# Design review: a nanobody against bacterial sulfite reductase

The starting design is a nanobody (VHH) that sets all three of its CDR loops against a mostly helical patch of a bacterial sulfite reductase.

Target sequence: MNDATQDFVRPGYETQPIPGFPHAPSDWSCEQAEKVAQTEGLALTEAHWQVVRALQELCTQNAEPALNARDLHDALDEHFHADGGIKYLYELFPKGPLAQGCLLAGVEPPAGTRDQGMGSAV

Starting nanobody: EVQLVESGGGLVQAGGSLRLFCAASGFTFRFWAMAWLRQAPGKRREWVATINQYGNTNYADSVKDRFTISRDNAKNTVSLQMNSLKPEDTAIYFCARPYKFGPSKTEDGYAYWGQGTQVTVSS

Predicted starting complex, target first:
């Protein structure tokens, strides 16, 4: 998604909100996410989709300050606390819930997501 | 640590107005829906209004068109403008943040609460 051009909306091509994904980026689709999942070796479940929705909810739109990976990680841990928090998120996304989740969600990961030491991806 | 601090309560005559404020800290404020709930003497805490991360609002029927919830993500504050106040609006008003990012219309959905601010509407 990050190679998505800043395509200003072309005349006559305004996207509708995708059912079940009210905060999806304008170019995003479930088909795109499924192709990403194949590349990442993920078997997507409803649990993965809930994380995708949460990331889109936090990250799509608003002229917001640059995201901090720690703040986003902490927020997801709290949001999914009843499911097991960060441990649950790493079970869903073994290579890092921010790295893999943002890729699936079509949102730009925060700075430092992929450069967190070789021993930890977030 | 998450902290929510309400202010702006007081005594007001029926038909008057008050504006409540809630200062939030200890979490990334812009990620979370916020709410006002209230507890009248001898009653359970009831939902009053919610505002989600994008500024979309919902109101209890009893306050709709009289109360306005708003947020300022730059200052980490939530406000409740209360107009046309009635004696039945007398309550302790609480600012709250939910367990999940999105809002809830019941107190069970809220993880963090302020200490509350008293609003008393005299007839």
């Amino acid at each position: 998604m990050n190679d998505a051009t800043q395509d200003f909306v072309r005349p006559g091509y305004e996207t509708q909100p995708i059912p079940g994904f009210p905060h999806a980026p304008s170019d995003w689709s479930c088909e795109q996410a499924e192709k990403v999942a194949q590349t990442e070796g993920l078997a997507l479940t409803e649990a993965h989709w809930q994380v995708v929705r949460a990331l889109q909810e936090l990250c799509t739109q608003n002229a917001e300050p640059a995201l901090n990976a720690r703040d986003l990680h902490d927020a997801l841990d709290e949001h999914f606390h009843a499911d097991g928090g960060i441990k649950y998120l790493y079970e869903l996304f073994p290579k890092g819930p921010l790295a893999q989740g943002c890729l699936l969600a079509g949102v730009e990961p925060p700075a430092g997501t992929r450069d967190q030491g070789m021993g930890s991806a977030v | 640590e998450v902290q929510l601090v309400e202010s702006g309560g007081g005594l007001v005559q029926a038909g008057g107005s008050l504006r409540l404020f809630c200062a939030a800290s200890g979490f990334t404020f812009r990620f979370w829906a916020m709410a006002w709930l209230r507890q009248a003497p001898g009653k359970r805490r009831e939902w009053v209004a919610t505002i989600n991360q994008y500024g979309n609002t919902n109101y209890a029927d009893s306050v709709k068109d009289r109360f306005t919830i708003s947020r300022d993500n730059a200052k980490n504050t939530v406000s409740l403008q209360m107009n046309s106040l009635k004696p039945e609006d007398t309550a302790i008003y609480f600012c709250a943040r939910p367990y999940k990012f999105g809002p809830s219309k019941t107190e069970d959905g809220y993880a963090y609460w302020g200490q509350g601010t008293q609003v008393t509407v005299s007839s």

Numbering runs sequentially along each chain, with no antibody scheme applied. All structures and binding outcomes here are computed predictions, and none has been measured.

At the centre of the interface, the nanobody's F31 and F101 lie against target leucines and alanines, with W32 alongside. Polar contacts surround them: the nanobody's R30 and R97 form salt bridges with target E64 and E78 respectively, its Q53 and Y54 engage target E57, and its K100 meets target H79.

Each round makes one change to the reference, meaning the best design so far, beginning with this one.

## 1. F101→Y

Should F101→Y be adopted in CDR3, the target is expected to be held far more weakly. In the reference, F101 rests against target A54, L58, A75, L76 and H79, and its backbone hydrogen-bonds to H79. The tyrosine variant cannot be placed reliably on the target.

Tyrosine keeps the ring but adds a hydroxyl, which needs both room and a hydrogen-bond partner. This largely nonpolar site may offer neither. F101 stays.

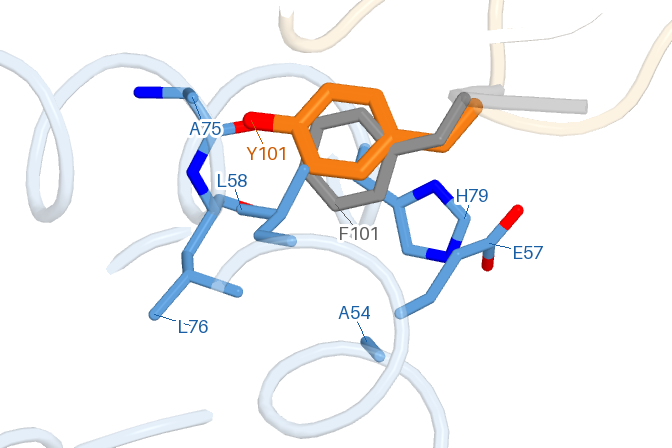
F101→Y laid onto the reference pose, with the old side chain in gray, the new one in orange, and target A54, E57, L58, A75, L76 and H79 in blue. Only one of the repeated predictions is pictured each time, with dashes for its possible hydrogen bonds; the description keeps to bonds found in a majority of the models.

## 2. R97→S

Predicted binding strength for the R97→S variant is far lower than for the reference. R97, in CDR3, forms a salt bridge with E78 on a target helix. Serine is uncharged and much shorter, so it is unlikely to replace that pairing. No convincing bound arrangement emerges, plausibly because the bridge helps position the loop. The change is dropped.

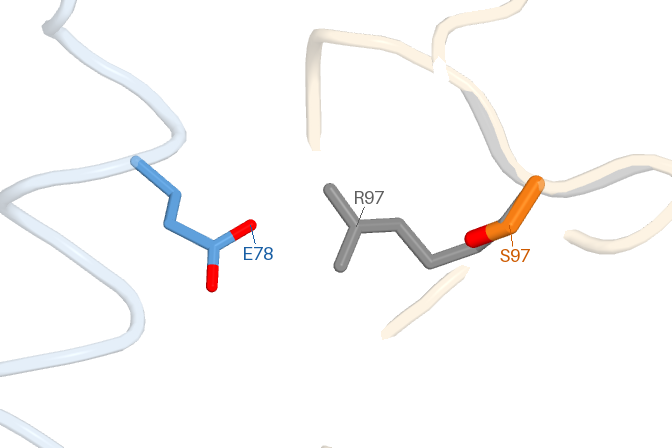
R97→S superimposed on the reference pose, beside target E78.

## 3. F101→N

The affinity forecast for F101→N is a steep decline from the reference. Asparagine puts a small polar amide where the phenyl ring meets target L58, L76 and their neighbours, and the model finds no dependable fit. An amide covers less surface and is costly to remove from water without polar partners, either of which could explain the loss. The reference is unchanged.

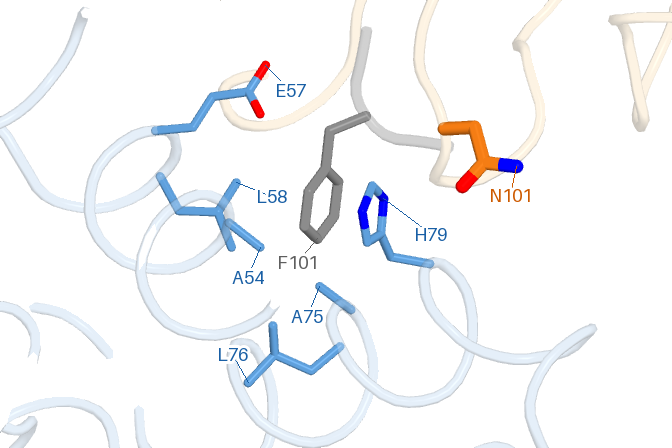
F101→N overlaid on the reference pose, among target A54, L58, A75, L76 and H79.

## 4. R30→L

Modelled binding by the R30→L variant trails that of the reference by a wide margin. R30, in CDR1, lies along target E64 and forms a salt bridge with it. Leucine retains some hydrocarbon bulk but gives up the charge and the reach, and the variant's position on the target is uncertain. A purely nonpolar side chain seems a poor match for this acidic spot. R30 is kept.

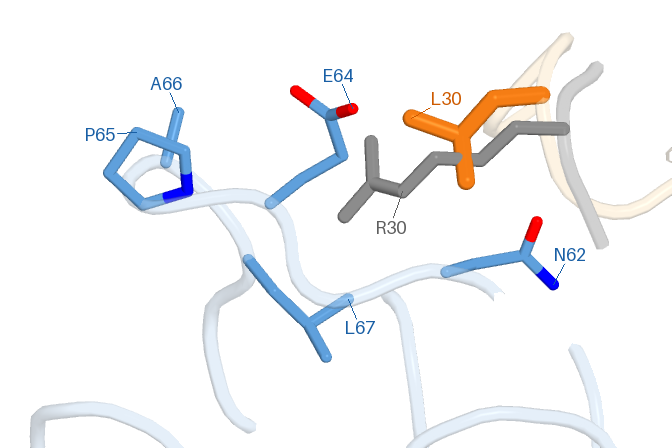
R30→L with target N62, E64, P65, A66 and L67.

## 5. F101→G

Judged against the reference, F101→G confers greatly diminished predicted binding. Glycine removes the entire side chain that sits among target A54, L58, A75 and L76, and no well-defined complex results. It could in principle still make the backbone hydrogen bond to target H79, so the likelier causes are lost nonpolar packing and a more flexible CDR3. The starting design remains the reference.

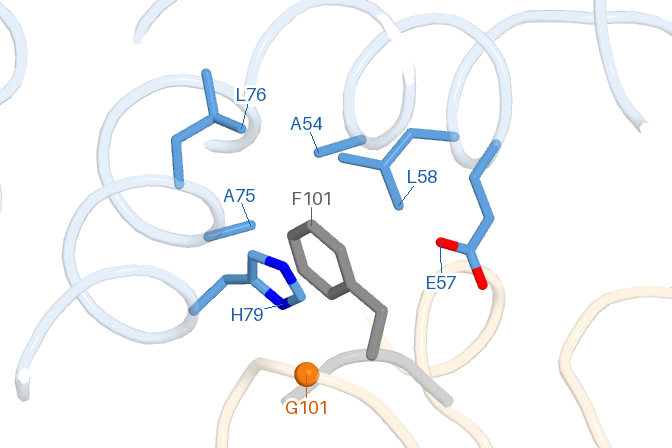
F101→G placed on the reference pose, facing target A54, L58, A75, L76 and H79.

## 6. G102→R

For G102→R, the model predicts severely impaired binding. G102 follows F101 in CDR3 and only grazes target E57. An arginine near that glutamate might seem to offer a salt bridge, but the variant has no trustworthy docking.

So slight a contact does not explain so large a loss. The loop may need the backbone freedom of glycine, or there may be no room for a long side chain. G102 stays.

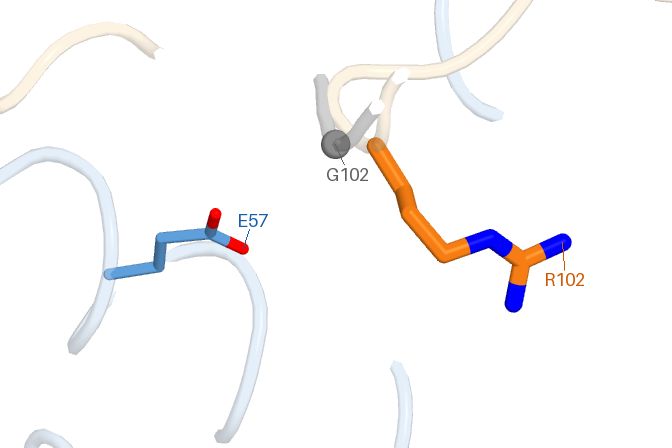
G102→R next to target E57.

## 7. F31→M

Should F31→M be adopted in CDR1, the modelled grip on the target becomes much weaker. F31 spreads across target L58, L67, D71, L72 and A75, sharing L58 and A75 with the nanobody's F101. With methionine, the binding mode is unresolved.

Methionine is also hydrophobic, but it is slender and flexible. The result suggests that this surface prefers the broad, rigid face of a ring. F31 is retained.

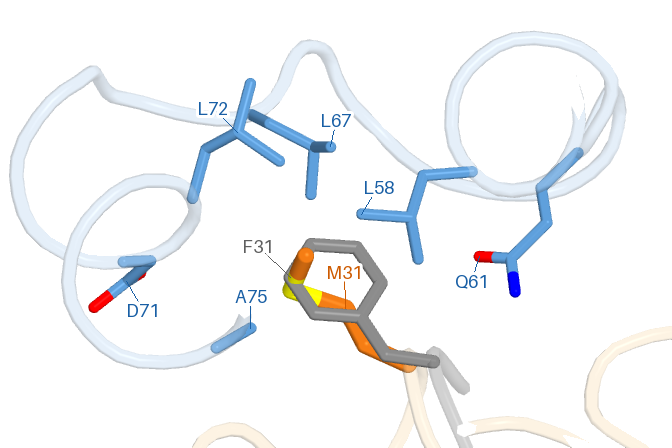
F31→M amid target L58, Q61, L67, D71, L72 and A75.

## 8. Y54→R

Computed binding strength for the Y54→R variant is higher than for the reference. In CDR2, Y54 touches target H23, E57, Q61 and N62 and hydrogen-bonds to the backbone of E57. R54 leans only on target Q61, while the nanobody's R30 and F31 both gain contact with target N62.

Position 54 itself now touches less of the target, so its own contacts do not account for the gain. CDR1 may settle more favorably, and a positive charge may suit a site rich in acidic residues. Y54→R is carried forward into the new reference.

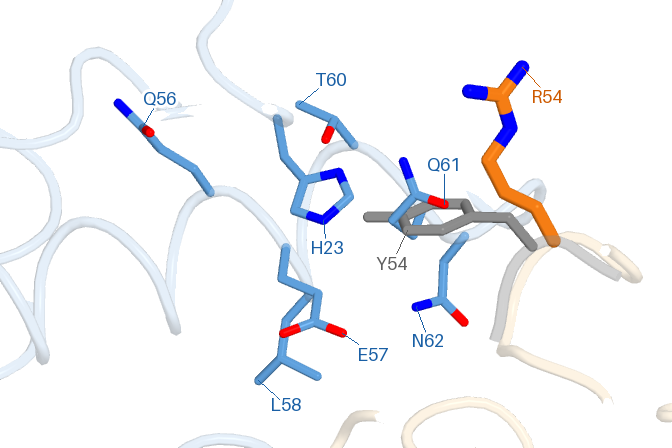
Y54→R with target H23, E57, T60, Q61 and N62.

## 9. Q53→V

Estimated affinity for Q53→V shows a large decline from the reference. Q53, in CDR2, lies against target E57 and hydrogen-bonds to it. Valine is shorter, branches close to the backbone and has no side-chain donor, and the model cannot seat this variant with any certainty. The glutamate probably needs a partner with both reach and polarity. Q53 stays.

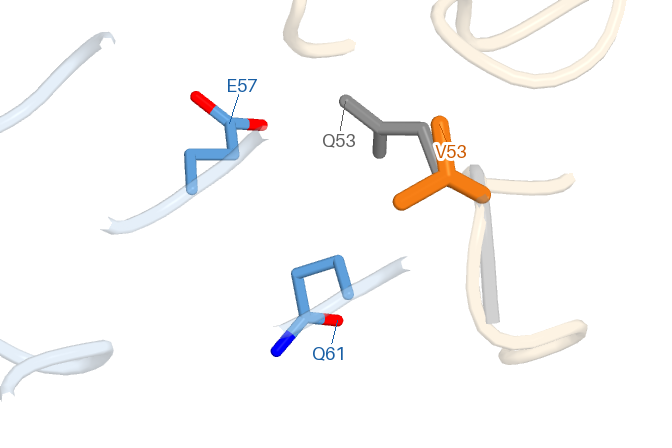
Q53→V mapped onto the reference pose, near target E57 and Q61.

## 10. F101→L

Predicted binding by the F101→L variant falls far behind that of the reference. Leucine preserves the nonpolar character that suits target L58, A75 and L76, yet no reliable complex appears. Taken with the tyrosine, asparagine and glycine results, this suggests that the site depends on the size and flat shape of phenylalanine as well as its hydrophobicity. The change is set aside.

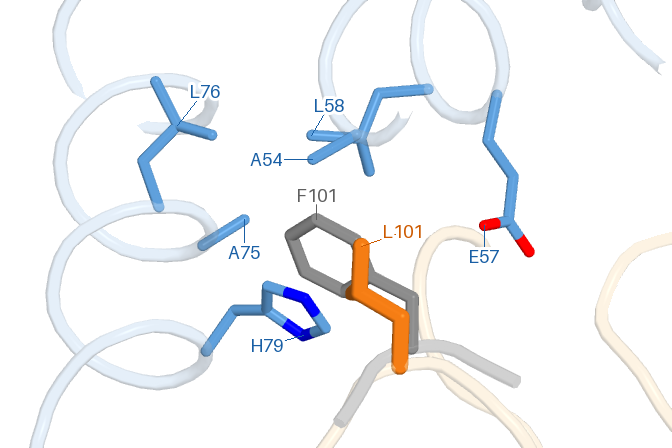
F101→L among target A54, L58, A75, L76 and H79.

## 11. N52→D

Judged against the reference, N52→D confers improved binding in the model. N52, in CDR2, only brushes target Q61, and D52 makes no lasting target contact. The differences appear elsewhere: the nanobody's R54 gains packing against target H23 and a hydrogen bond to the backbone of target E57, while its R30 stops resting against target E64.

The benefit therefore looks indirect. Aspartate is close to asparagine in shape but negatively charged, and it may help orient nearby R54 or steady the loop. N52→D joins Y54→R in the reference.

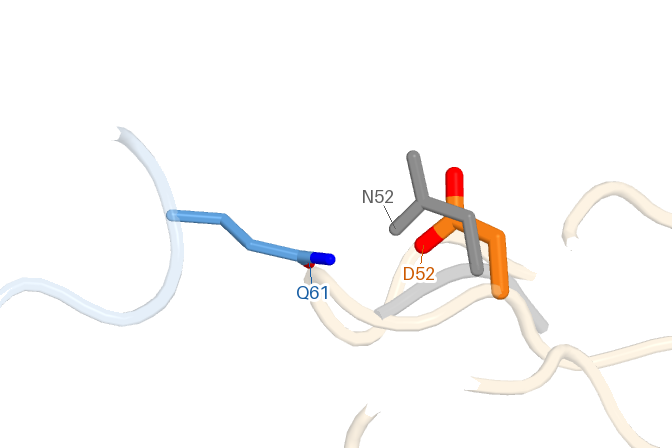
N52→D beside target Q61.

## 12. K100→R

Model output for K100→R points to sharply impaired binding. K100, in CDR3, runs alongside target H79 and hydrogen-bonds to its backbone. Arginine keeps the positive charge, but the variant finds no clear seat on the target. Charge alone appears insufficient, and the broad guanidinium group may not reproduce the fit of lysine's compact amine. K100 is kept.

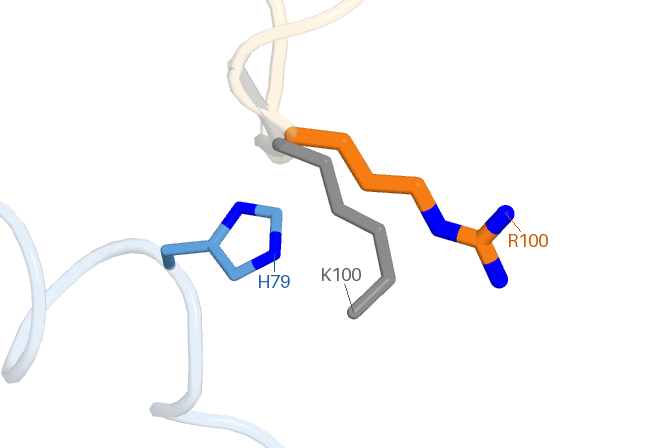
K100→R laid over the reference pose, next to target H79.

## 13. F101→N

Should F101→N be adopted now, with D52 and R54 in place, the target is again predicted to be held far more weakly. F101 still occupies the site lined by target A54, L58, A75, L76 and H79, and asparagine again leaves the complex ill-defined. As the result matches round 3, the gains in CDR2 apparently cannot make up for losing this ring. The reference stands.

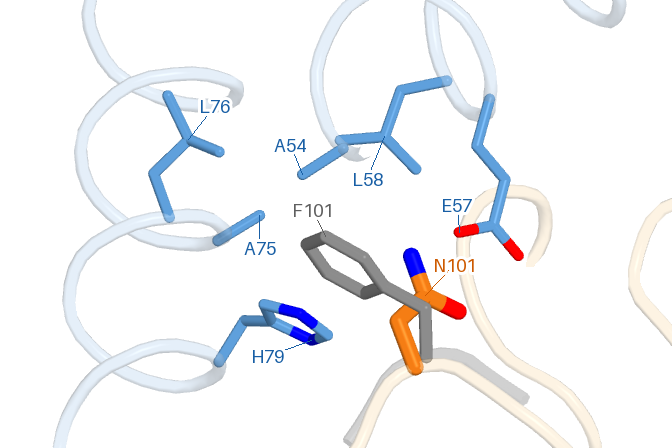
F101→N superimposed on the reference pose, with target A54, E57, L58, A75, L76 and H79.

## 14. K100→Q

Expected binding strength for the K100→Q variant is much lower than for the reference. Glutamine could in principle donate a hydrogen bond to the backbone of target H79, as lysine does, but it is shorter and neutral, and no credible placement emerges. Since arginine also fares poorly, the position seems to need lysine's particular combination of length, charge and a small tip. K100 remains.

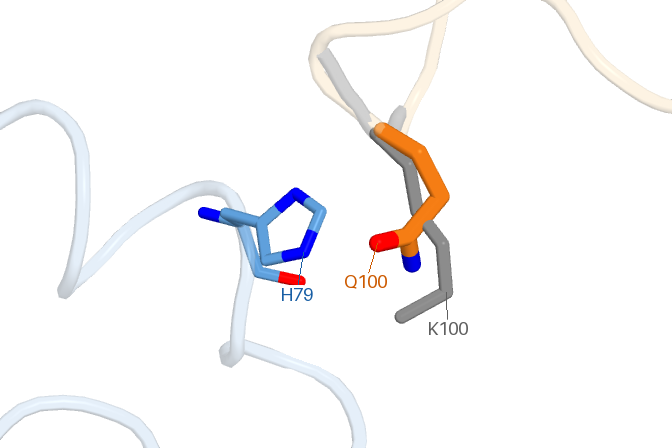
K100→Q overlaid on the reference pose, beside target H79.

## 15. T28→Y

The affinity prediction for T28→Y is a large drop from the reference. T28, in CDR1, makes only glancing contact with target D71, and the tyrosine variant cannot be confidently positioned. The old contact does little to explain this. A bulky ring might crowd the nearby target loop or disturb the way CDR1 presents F31. T28 stays.

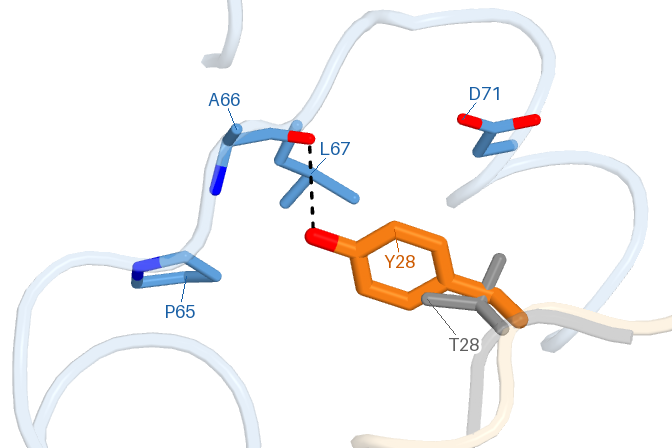
T28→Y near target P65, A66, L67 and D71.

## 16. R54→Y

Computed binding by the R54→Y variant, which restores the original tyrosine while keeping D52, lags far behind that of the reference. At this stage R54 rests on target H23 and hydrogen-bonds to target H23, T60 and the backbone of E57. Tyrosine keeps a hydrogen bond to H23 and touches H23, E57 and Q61, but the bonds to T60 and the E57 backbone disappear. The nanobody's F31 also loses contact with target L72.

Arginine can donate hydrogen bonds in several directions, which probably suits this polar edge better than tyrosine's hydroxyl, at least alongside D52. R54 is retained.

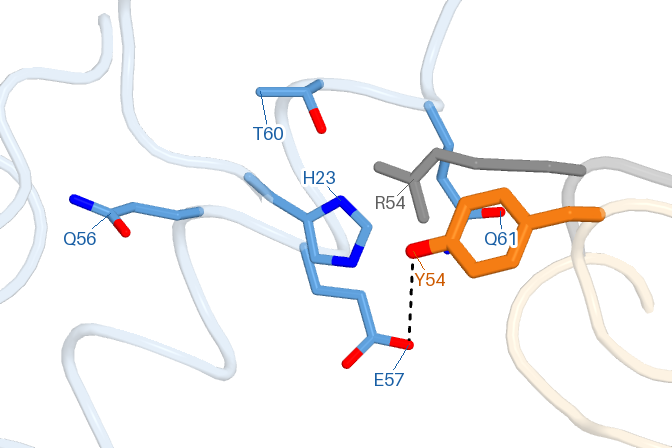
R54→Y with target H23, Q56, E57, T60 and Q61.

## The resulting design

The best design overall is the reference established in round 11, carrying N52→D and Y54→R. Its predicted binding is far better than that of the starting design, although confidence in the modelled interface is only moderate.

Final nanobody: EVQLVESGGGLVQAGGSLRLFCAASGFTFRFWAMAWLRQAPGKRREWVATIDQRGNTNYADSVKDRFTISRDNAKNTVSLQMNSLKPEDTAIYFCARPYKFGPSKTEDGYAYWGQGTQVTVSS

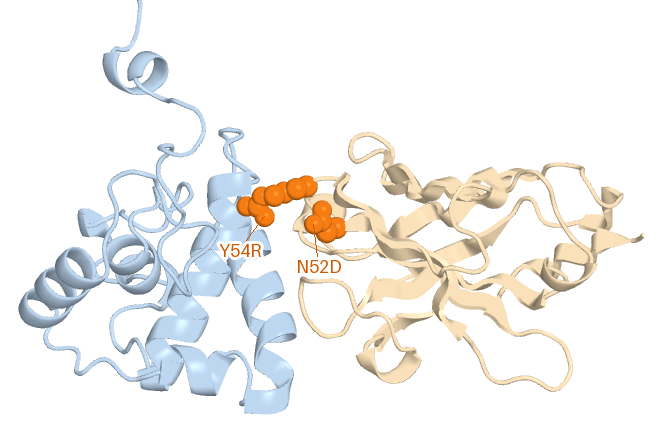
The whole final complex, with the target in pale blue, the nanobody in pale orange, and the side chains from N52→D and Y54→R as orange spheres.

## What this target wants from a binder

The predictions favor phenylalanine at binder positions 31 and 101, covering the nonpolar surface around target L58, L72, A75 and L76. Hydrophobicity alone seems insufficient, given the losses with methionine at 31 and leucine at 101. Position 101 also fares badly with tyrosine, asparagine or glycine.

Around that core, they favor long polar side chains on the binder: R97 to pair with target E78, Q53 to hydrogen-bond to target E57, and K100, in preference to arginine or glutamine, to reach the backbone of target H79. Arginine is preferred at 54, where it engages target H23, T60 and the E57 backbone, apparently helped by aspartate at 52. The binder's W32 lies against target A75 and E78, and its Y112 hydrogen-bonds to E78, but neither position has been varied.

The predictions argue against shortening the binder's polar side chains at 53 and 97. They also disfavor leucine at 30, though that result comes from the starting design, and R30 is not among the main contacts of the final one. Finally, they caution against treating a light contact as spare room, since tyrosine at binder position 28 and arginine at 102 both sharply weaken modelled binding.